Nanobody mutations at the surface of a 2'-5' RNA ligase

The surface this nanobody covered on the 2'-5' RNA ligase from Actinomycetes combined strands bearing histidines and threonines with helices and loops carrying hydrophobic and charged residues. Every structure and binding outcome here was predicted by a model, and none was measured in an assay.

Target sequence, possibly one domain of the ligase: MRRHLSIALRGPAAEPLERLRQVWDPRMADVVPAHVTLVYPEETLDESLLLERAESRFGEQPPFRLSLGGVFAMDGGVFVRVLDVDGAWAGLRRLLLAPPMVPVDFPPHVTIAHPRTSAQGARCHAALAGRELAGEFRVKEIQFTETGAGSFSVLRQFCLGSARTVSGGADRLQGRFLQ

Starting nanobody: EVQLVESGGGLVQPGGSLRLSCAASGFSFEFYIMYWVRQAPGKGLEWVATISNIGRYTAYVDSVKGRFTISRDNAKKSLYLQMNSLRAEDTAVYYCARSDFPFHANPGGSDLFAYRGQGTLVTVSS

Predicted starting complex, target first:
Amino acid sequence: MRRHLSIALRGPAAEPLERLRQVWDPRMADVVPAHVTLVYPEETLDESLLLERAESRFGEQPPFRLSLGGVFAMDGGVFVRVLDVDGAWAGLRRLLLAPPMVPVDFPPHVTIAHPRTSAQGARCHAALAGRELAGEFRVKEIQFTETGAGSFSVLRQFCLGSARTVSGGADRLQGRFLQ
Amino acid sequence: EVQLVESGGGLVQPGGSLRLSCAASGFSFEFYIMYWVRQAPGKGLEWVATISNIGRYTAYVDSVKGRFTISRDNAKKSLYLQMNSLRAEDTAVYYCARSDFPFHANPGGSDLFAYRGQGTLVTVSS
């Protein structure tokens, strides 16, 4: 079982993307919806610490924007670049993956076809090469997910921008009375 | 098409040193987290060390901290393990392994190391 911090891409702007994923990698598309990974399990030496940081940081993060961009291929996979419009994806990663974690340098992206679940990577890339996909997403929540053999589940969901203000109000956005 | 070929193992006395190498081909090496894992006789795979894709971050199992150093050369598509102050309990077959990148390639723990070479034997004995 593999656990990620993940951003689900939802709404009408995601429909063209899901159609492509269904054509080129139905095995993955039938299990996991379109998403942008925030933190991979390989980067996480201490899951408890990661979730503690997530609890402390996500409530204070305003909803932010991600947009789709160009198609690219790597090692038999086909992906879409994601533009970190507000810098929030990178900023959250820096905070969550501070020592002792093991961050990787990679661009934010969405998978169209993955080589483990689809042999169609070369054909997919030939069909989509040079395309720019359109779509902008307002990220309002981040999920802690678990993926297994043919299974996907959301273990926790974090609402962004739910922390109380410092003007003395109770922290009602998180459902707790703590100051 | 993915190939990982380990070398540099051998017989060494306790307290000695060895340097393992791993030659990688068939993939864009510089985008992957790399690992060293080992299998002692009659035991399962044990994670030894991790290095991030550009080599900036490393991590080690507690039993090897301060004695082993993982490194990589992305221009040569090579991964290394410098092993110092070797002990009898370090005797194992050592494998280099590649992460699965991007998402949804590794459901379950055993799949994490599915991309590994044939290994190189390290024997620490007097």

Numbering runs sequentially along each chain and follows no antibody scheme. Initially, the binder's CDR1 loop lay against target M74 and D75, CDR2 followed target V102 through D105, and CDR3 reached target Y40, E42, M74, F106 and R116. Each mutant was made from the reference, the best design up to that point, and compared with it.

1. F101G appeared to impair predicted binding to the target. In the reference, this CDR3 phenylalanine rested against target Y40 and F106, whereas the mutant could not be placed reliably. Glycine removes the ring and loosens the backbone, and either change may have been costly in the starting loop. The starting design remained the reference.

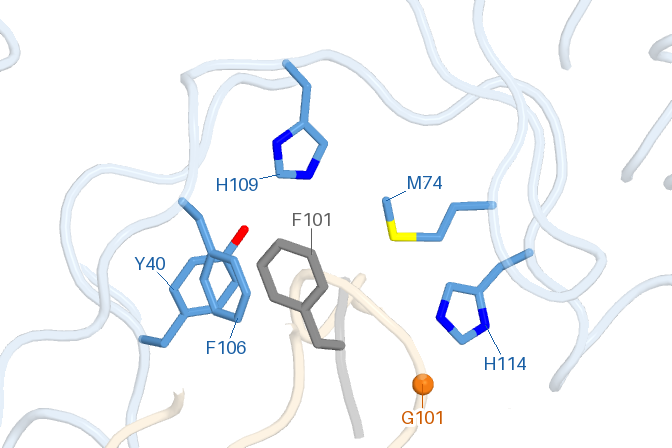
F101G near target Y40, M74 and F106, with the old side chain in gray, the new one in orange and target residues in blue. The close-ups each come from a single predicted structure, whose polar contacts are dashed; the text follows the consensus of the predictions, so the two can differ.

2. S110D yielded a binder predicted to grip the target more firmly than the reference. The CDR3 serine had no consistent partner, but aspartate lay against target M1 and hydrogen-bonded to its backbone. Binder F101 also gained contact with target E42. A carboxylate accepts hydrogen bonds well, which may have helped settle the loop. S110D was carried forward.

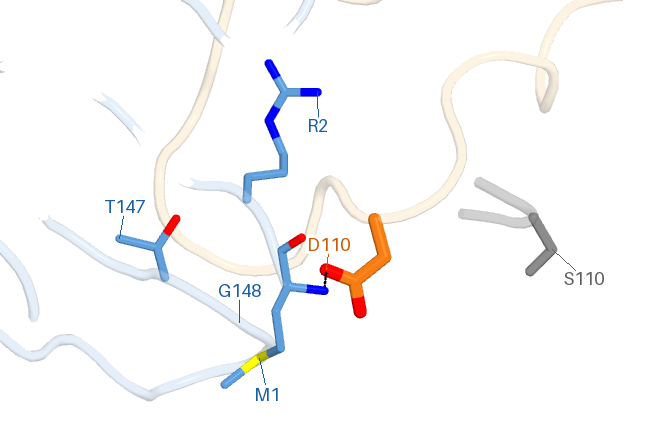
S110D beside target M1, R2, T147 and G148, with the old binder laid onto the new pose.

3. After I54N, modelled binding improved. The CDR2 isoleucine had pressed against target D105, which asparagine only grazed. Meanwhile, binder H104 gained contact with target T37, and binder A105 with target V32. A polar amide plausibly made a better neighbour for an acidic loop residue than a branched hydrocarbon did. This mutant became the reference.

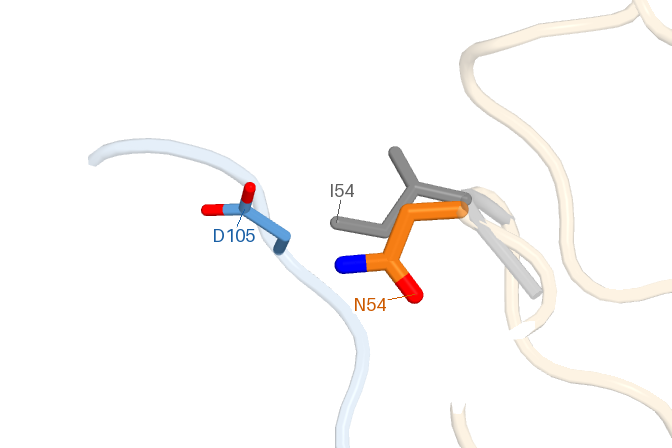
I54N beside target D105.

4. With A105S, the model moved binding neither up nor down relative to the reference. This CDR3 position exchanged alanine's contact with target V32 for a serine hydrogen bond to target H35. However, binder H104 lost its own bond to H35 and its contact with target T37, and binder P107 lost a backbone bond to target G150. The gain and losses may have cancelled, and alanine stayed.

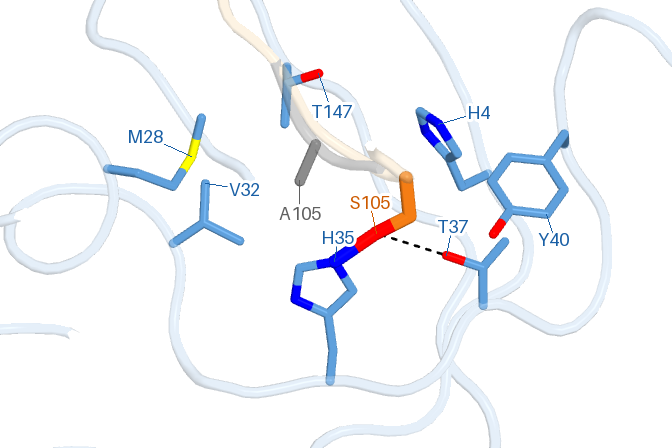
A105S among target H4, V32, H35 and T37.

5. F103N appeared to have little effect on predicted binding. The CDR3 phenylalanine had nestled against target F79, H114 and P115. Asparagine kept only the H114 contact but added a hydrogen bond to it, while binder H104 lost a bond to target H4. The new polar interaction perhaps offset the smaller hydrophobic surface. The reference kept F103.

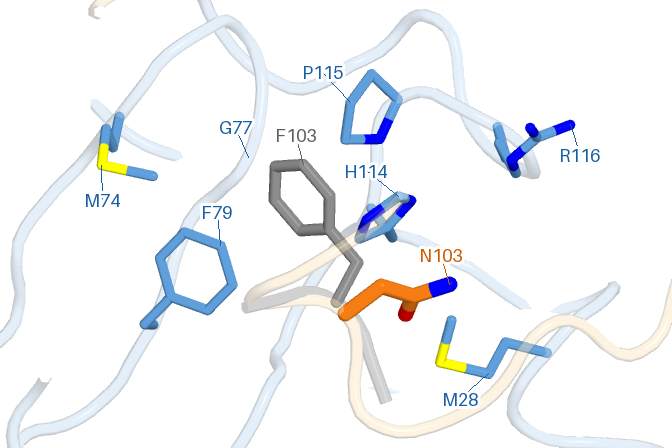
F103N near target F79, H114 and P115.

6. P102H gave a binder expected to hold the target more firmly than the reference. The CDR3 proline had contacted target M74 and F106, with a backbone hydrogen bond to target H109. Histidine merely brushed target Y40, and binder H104 lost interactions with target H4 and T37. These contacts did not explain the gain, although lifting proline's backbone constraint may have mattered. P102H was carried forward.

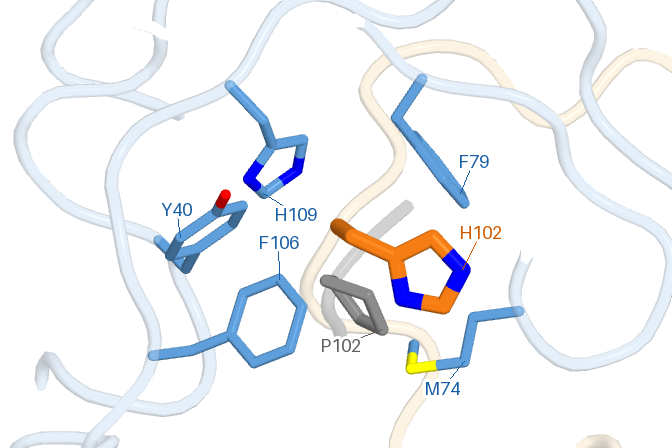
P102H among target Y40, M74, F106 and H109.

7. After I33Q+H102I, computed binding deteriorated sharply. In CDR1, I33 had touched target E42 and V104; glutamine kept V104, lost E42 and hydrogen-bonded to the backbone of target V102. In CDR3, isoleucine skimmed target Y40 as histidine had, along with M74 and V104, and binder F103 gained a backbone bond to target H114. Losing either a hydrophobic side chain at 33 or a polar ring at 102 could have hurt, but neither mutation was tested alone. Both were dropped.

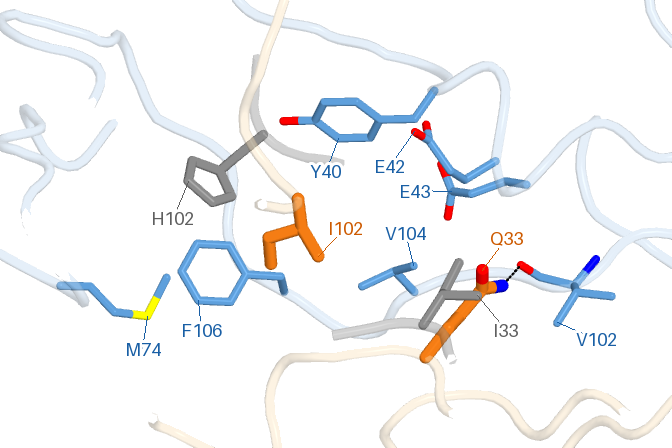
I33Q+H102I near target Y40, E42, M74, V102 and V104.

8. Y57F left binding about level with the reference, according to the model. Both aromatic rings at this CDR2 position lay against target V102 and P103, suggesting that the tyrosine hydroxyl added little on this nonpolar patch. Binder H102 gained contact with target M74 and a hydrogen bond to target H109, without evident benefit. Tyrosine was retained.

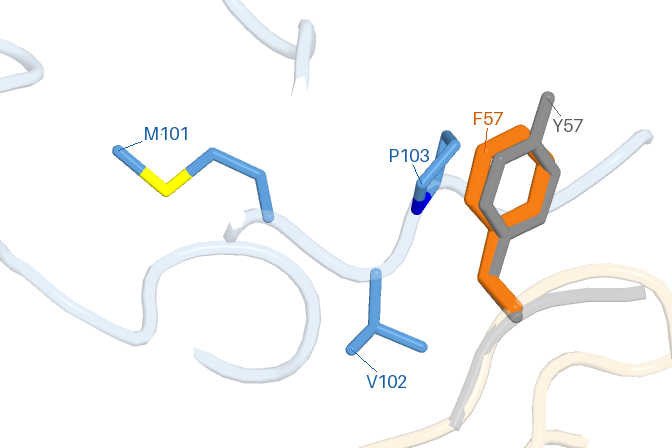
Y57F beside target M101, V102 and P103.

9. F27K appeared to weaken predicted binding. Both residues at this CDR1 position made only glancing contact with target D75, but neighbouring binder S28 lost its backbone hydrogen bond to that aspartate. New interactions of binder S99 and F101 with target E42 did not compensate. Phenylalanine may have supported the shape of CDR1 in a way that flexible lysine could not, despite having a charge complementary to D75. The mutation was discarded.

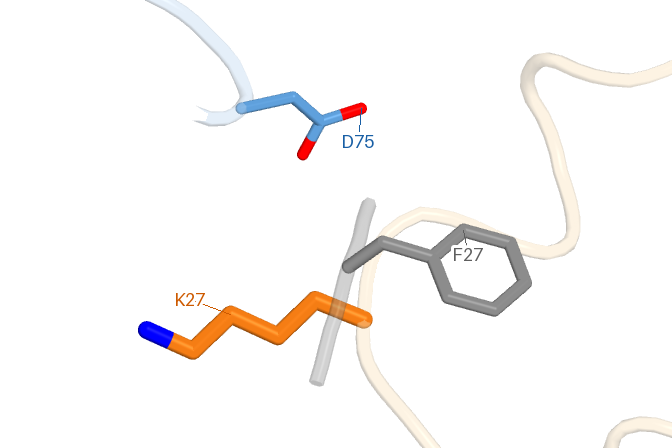
F27K beside target D75.

10. S52D produced a binder predicted to grip far less firmly than the reference. Serine and aspartate at this CDR2 position both scarcely reached target V102 and P103. The mutant even gained a salt bridge between binder R56 and target D105, plus contact between binder H102 and target M74. The contacts therefore left the loss unexplained, though placing a charge beside a nonpolar patch may have carried a desolvation cost. Serine stayed.

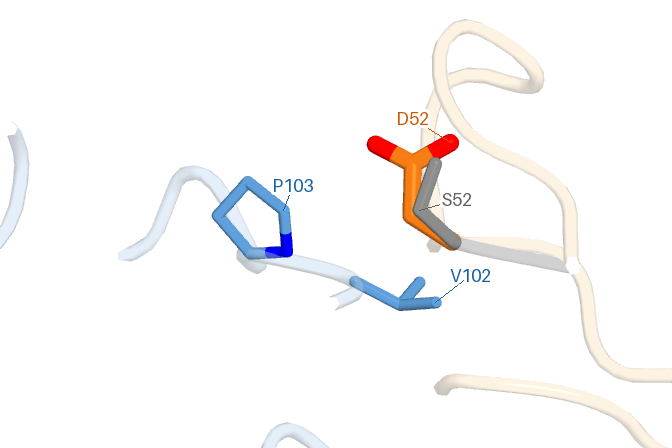
S52D beside target V102 and P103.

11. After D110S, modelled binding remained comparable. By this stage, the CDR3 aspartate formed a salt bridge with target R116, whereas the restored serine only grazed target R2 and R116. The advantage of aspartate in mutant 2 thus seemed to depend on the surrounding sequence, which had since acquired I54N and P102H. The reference kept D110.

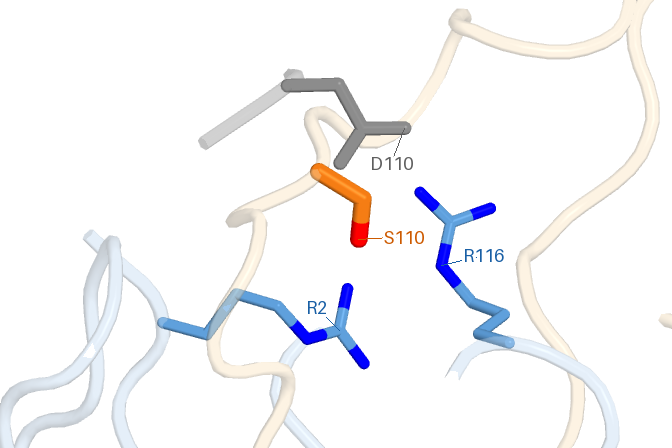
D110S near target R2 and R116.

12. With G109L, predicted binding moved neither above nor below that of the reference. The CDR3 glycine had lightly touched target A149, and leucine made similarly faint contact with target R116. The added hydrophobic bulk apparently found no pocket to fill, and it was not carried forward.

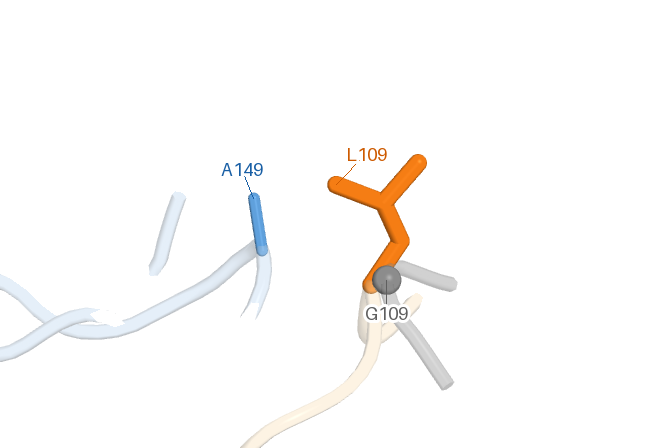
G109L near target A149.

13. F101R appeared to impair computed binding severely. Phenylalanine lay against target F106 in the reference, while arginine contacted both V104 and F106, so lost packing was not an obvious cause. More plausibly, a large, positively charged side chain was poorly suited to these hydrophobic neighbours. The reference was unchanged.

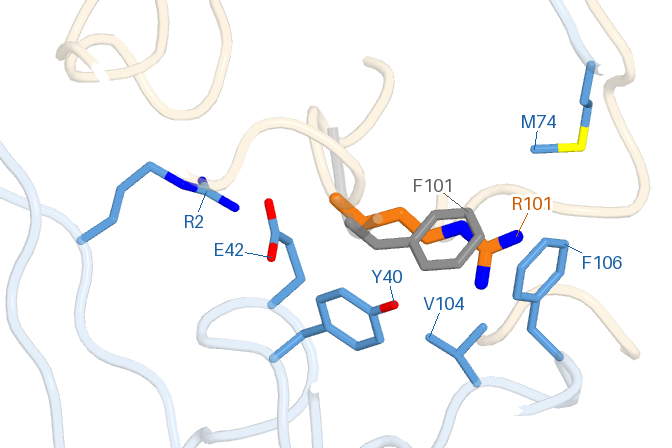
F101R among target Y40, E42, V104 and F106.

14. F101G+H104G yielded a binder modelled to grip more firmly than the reference. Position 101 gave up its packing against target F106 and only brushed R2 and E42. Position 104 stayed in light contact with target H4, H35 and T37, while its other faint contacts shifted. Elsewhere, binder S99 gained a hydrogen bond to target E42, the binder H102 backbone bonded to target H109, and binder N106 met target H114. The glycines may have let CDR3 reseat itself. F101G alone had hurt in an earlier background, and H104G was never isolated, so neither could take sole credit. Both were kept.

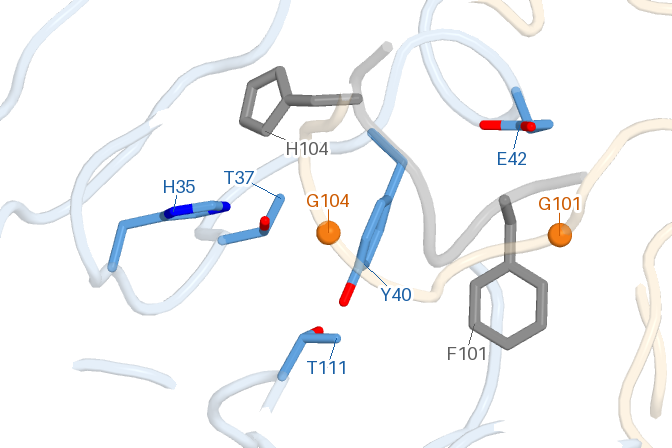
F101G+H104G near target H35, T37, Y40, E42 and T111, with the old binder laid onto the new pose.

15. After G104N, predicted binding deteriorated greatly. Glycine had skimmed target H4, H35, T37, Y40, T111 and H114, whereas asparagine grazed R2, H4 and R116. Binder H102 lost its backbone bond to target H109, and binder F103 came away from target H114 and P115. This arrangement of CDR3 probably depended on glycine's small size or backbone freedom, so G104 stayed.

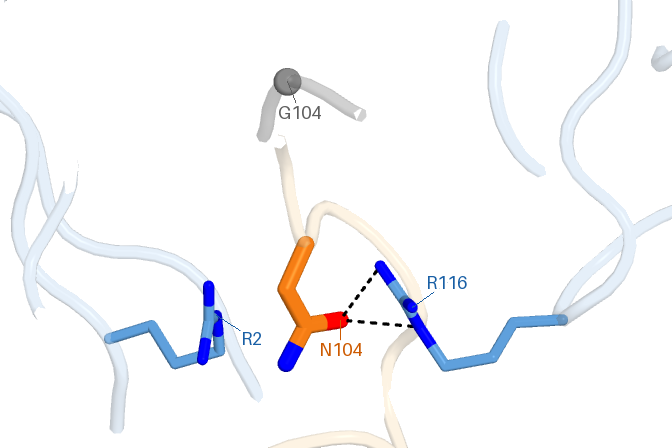
G104N near target R2 and R116, with the old binder laid onto the new pose.

The best design overall was mutant 14, carrying I54N+F101G+P102H+H104G+S110D. Its predicted binding was far better than that of the starting nanobody, and its interface was modelled with confidence.

Final nanobody: EVQLVESGGGLVQPGGSLRLSCAASGFSFEFYIMYWVRQAPGKGLEWVATISNNGRYTAYVDSVKGRFTISRDNAKKSLYLQMNSLRAEDTAVYYCARSDGHFGANPGGDDLFAYRGQGTLVTVSS

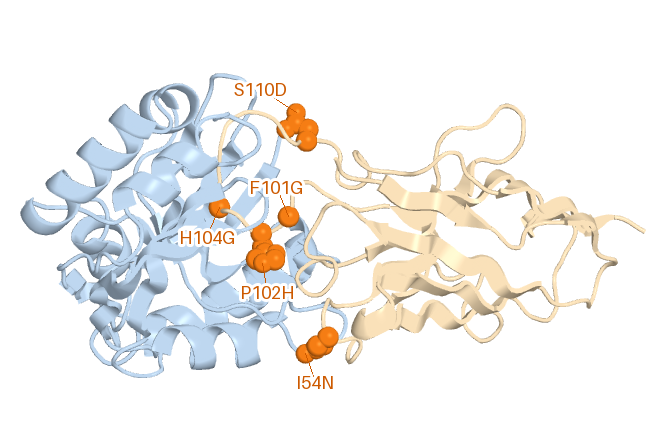
The whole final complex, with the target in pale blue, the binder in pale orange and side chains that differ from the start as orange spheres.

Against this target, the predictions favored a binder whose CDR3 combined backbone hydrogen bonds with side-chain packing. Binder H102 bonded through its backbone to target Y40 and H109 and lay against V104 and F106. Binder F103 covered target M74, F79, H114 and P115, although asparagine had been tolerated there in an earlier background. Further along, binder A105 met target H4 and H35, N106 bonded to target T117, and P107 rested on target M28, V31 and V32. Acidic binder D100 paired with target R116, while S99 and L112 engaged target E42.

Outside CDR3, the favored design offered hydrogen-bonding S28 and Y32 to target D75, and hydrophobic F31 and I33 to target M74 and V104 respectively. Binder N53 bonded to the backbone of target D105, asparagine was preferred to isoleucine at 54, and either tested aromatic ring served at 57. The predictions also favored histidine at 102 and glycines together at 101 and 104, while aspartate at 110 helped only in one context. They argued against lysine at 27, aspartate at 52, arginine at 101, asparagine at 104, the I33Q+H102I pair, and removing the F101 ring from an otherwise unchanged starting loop.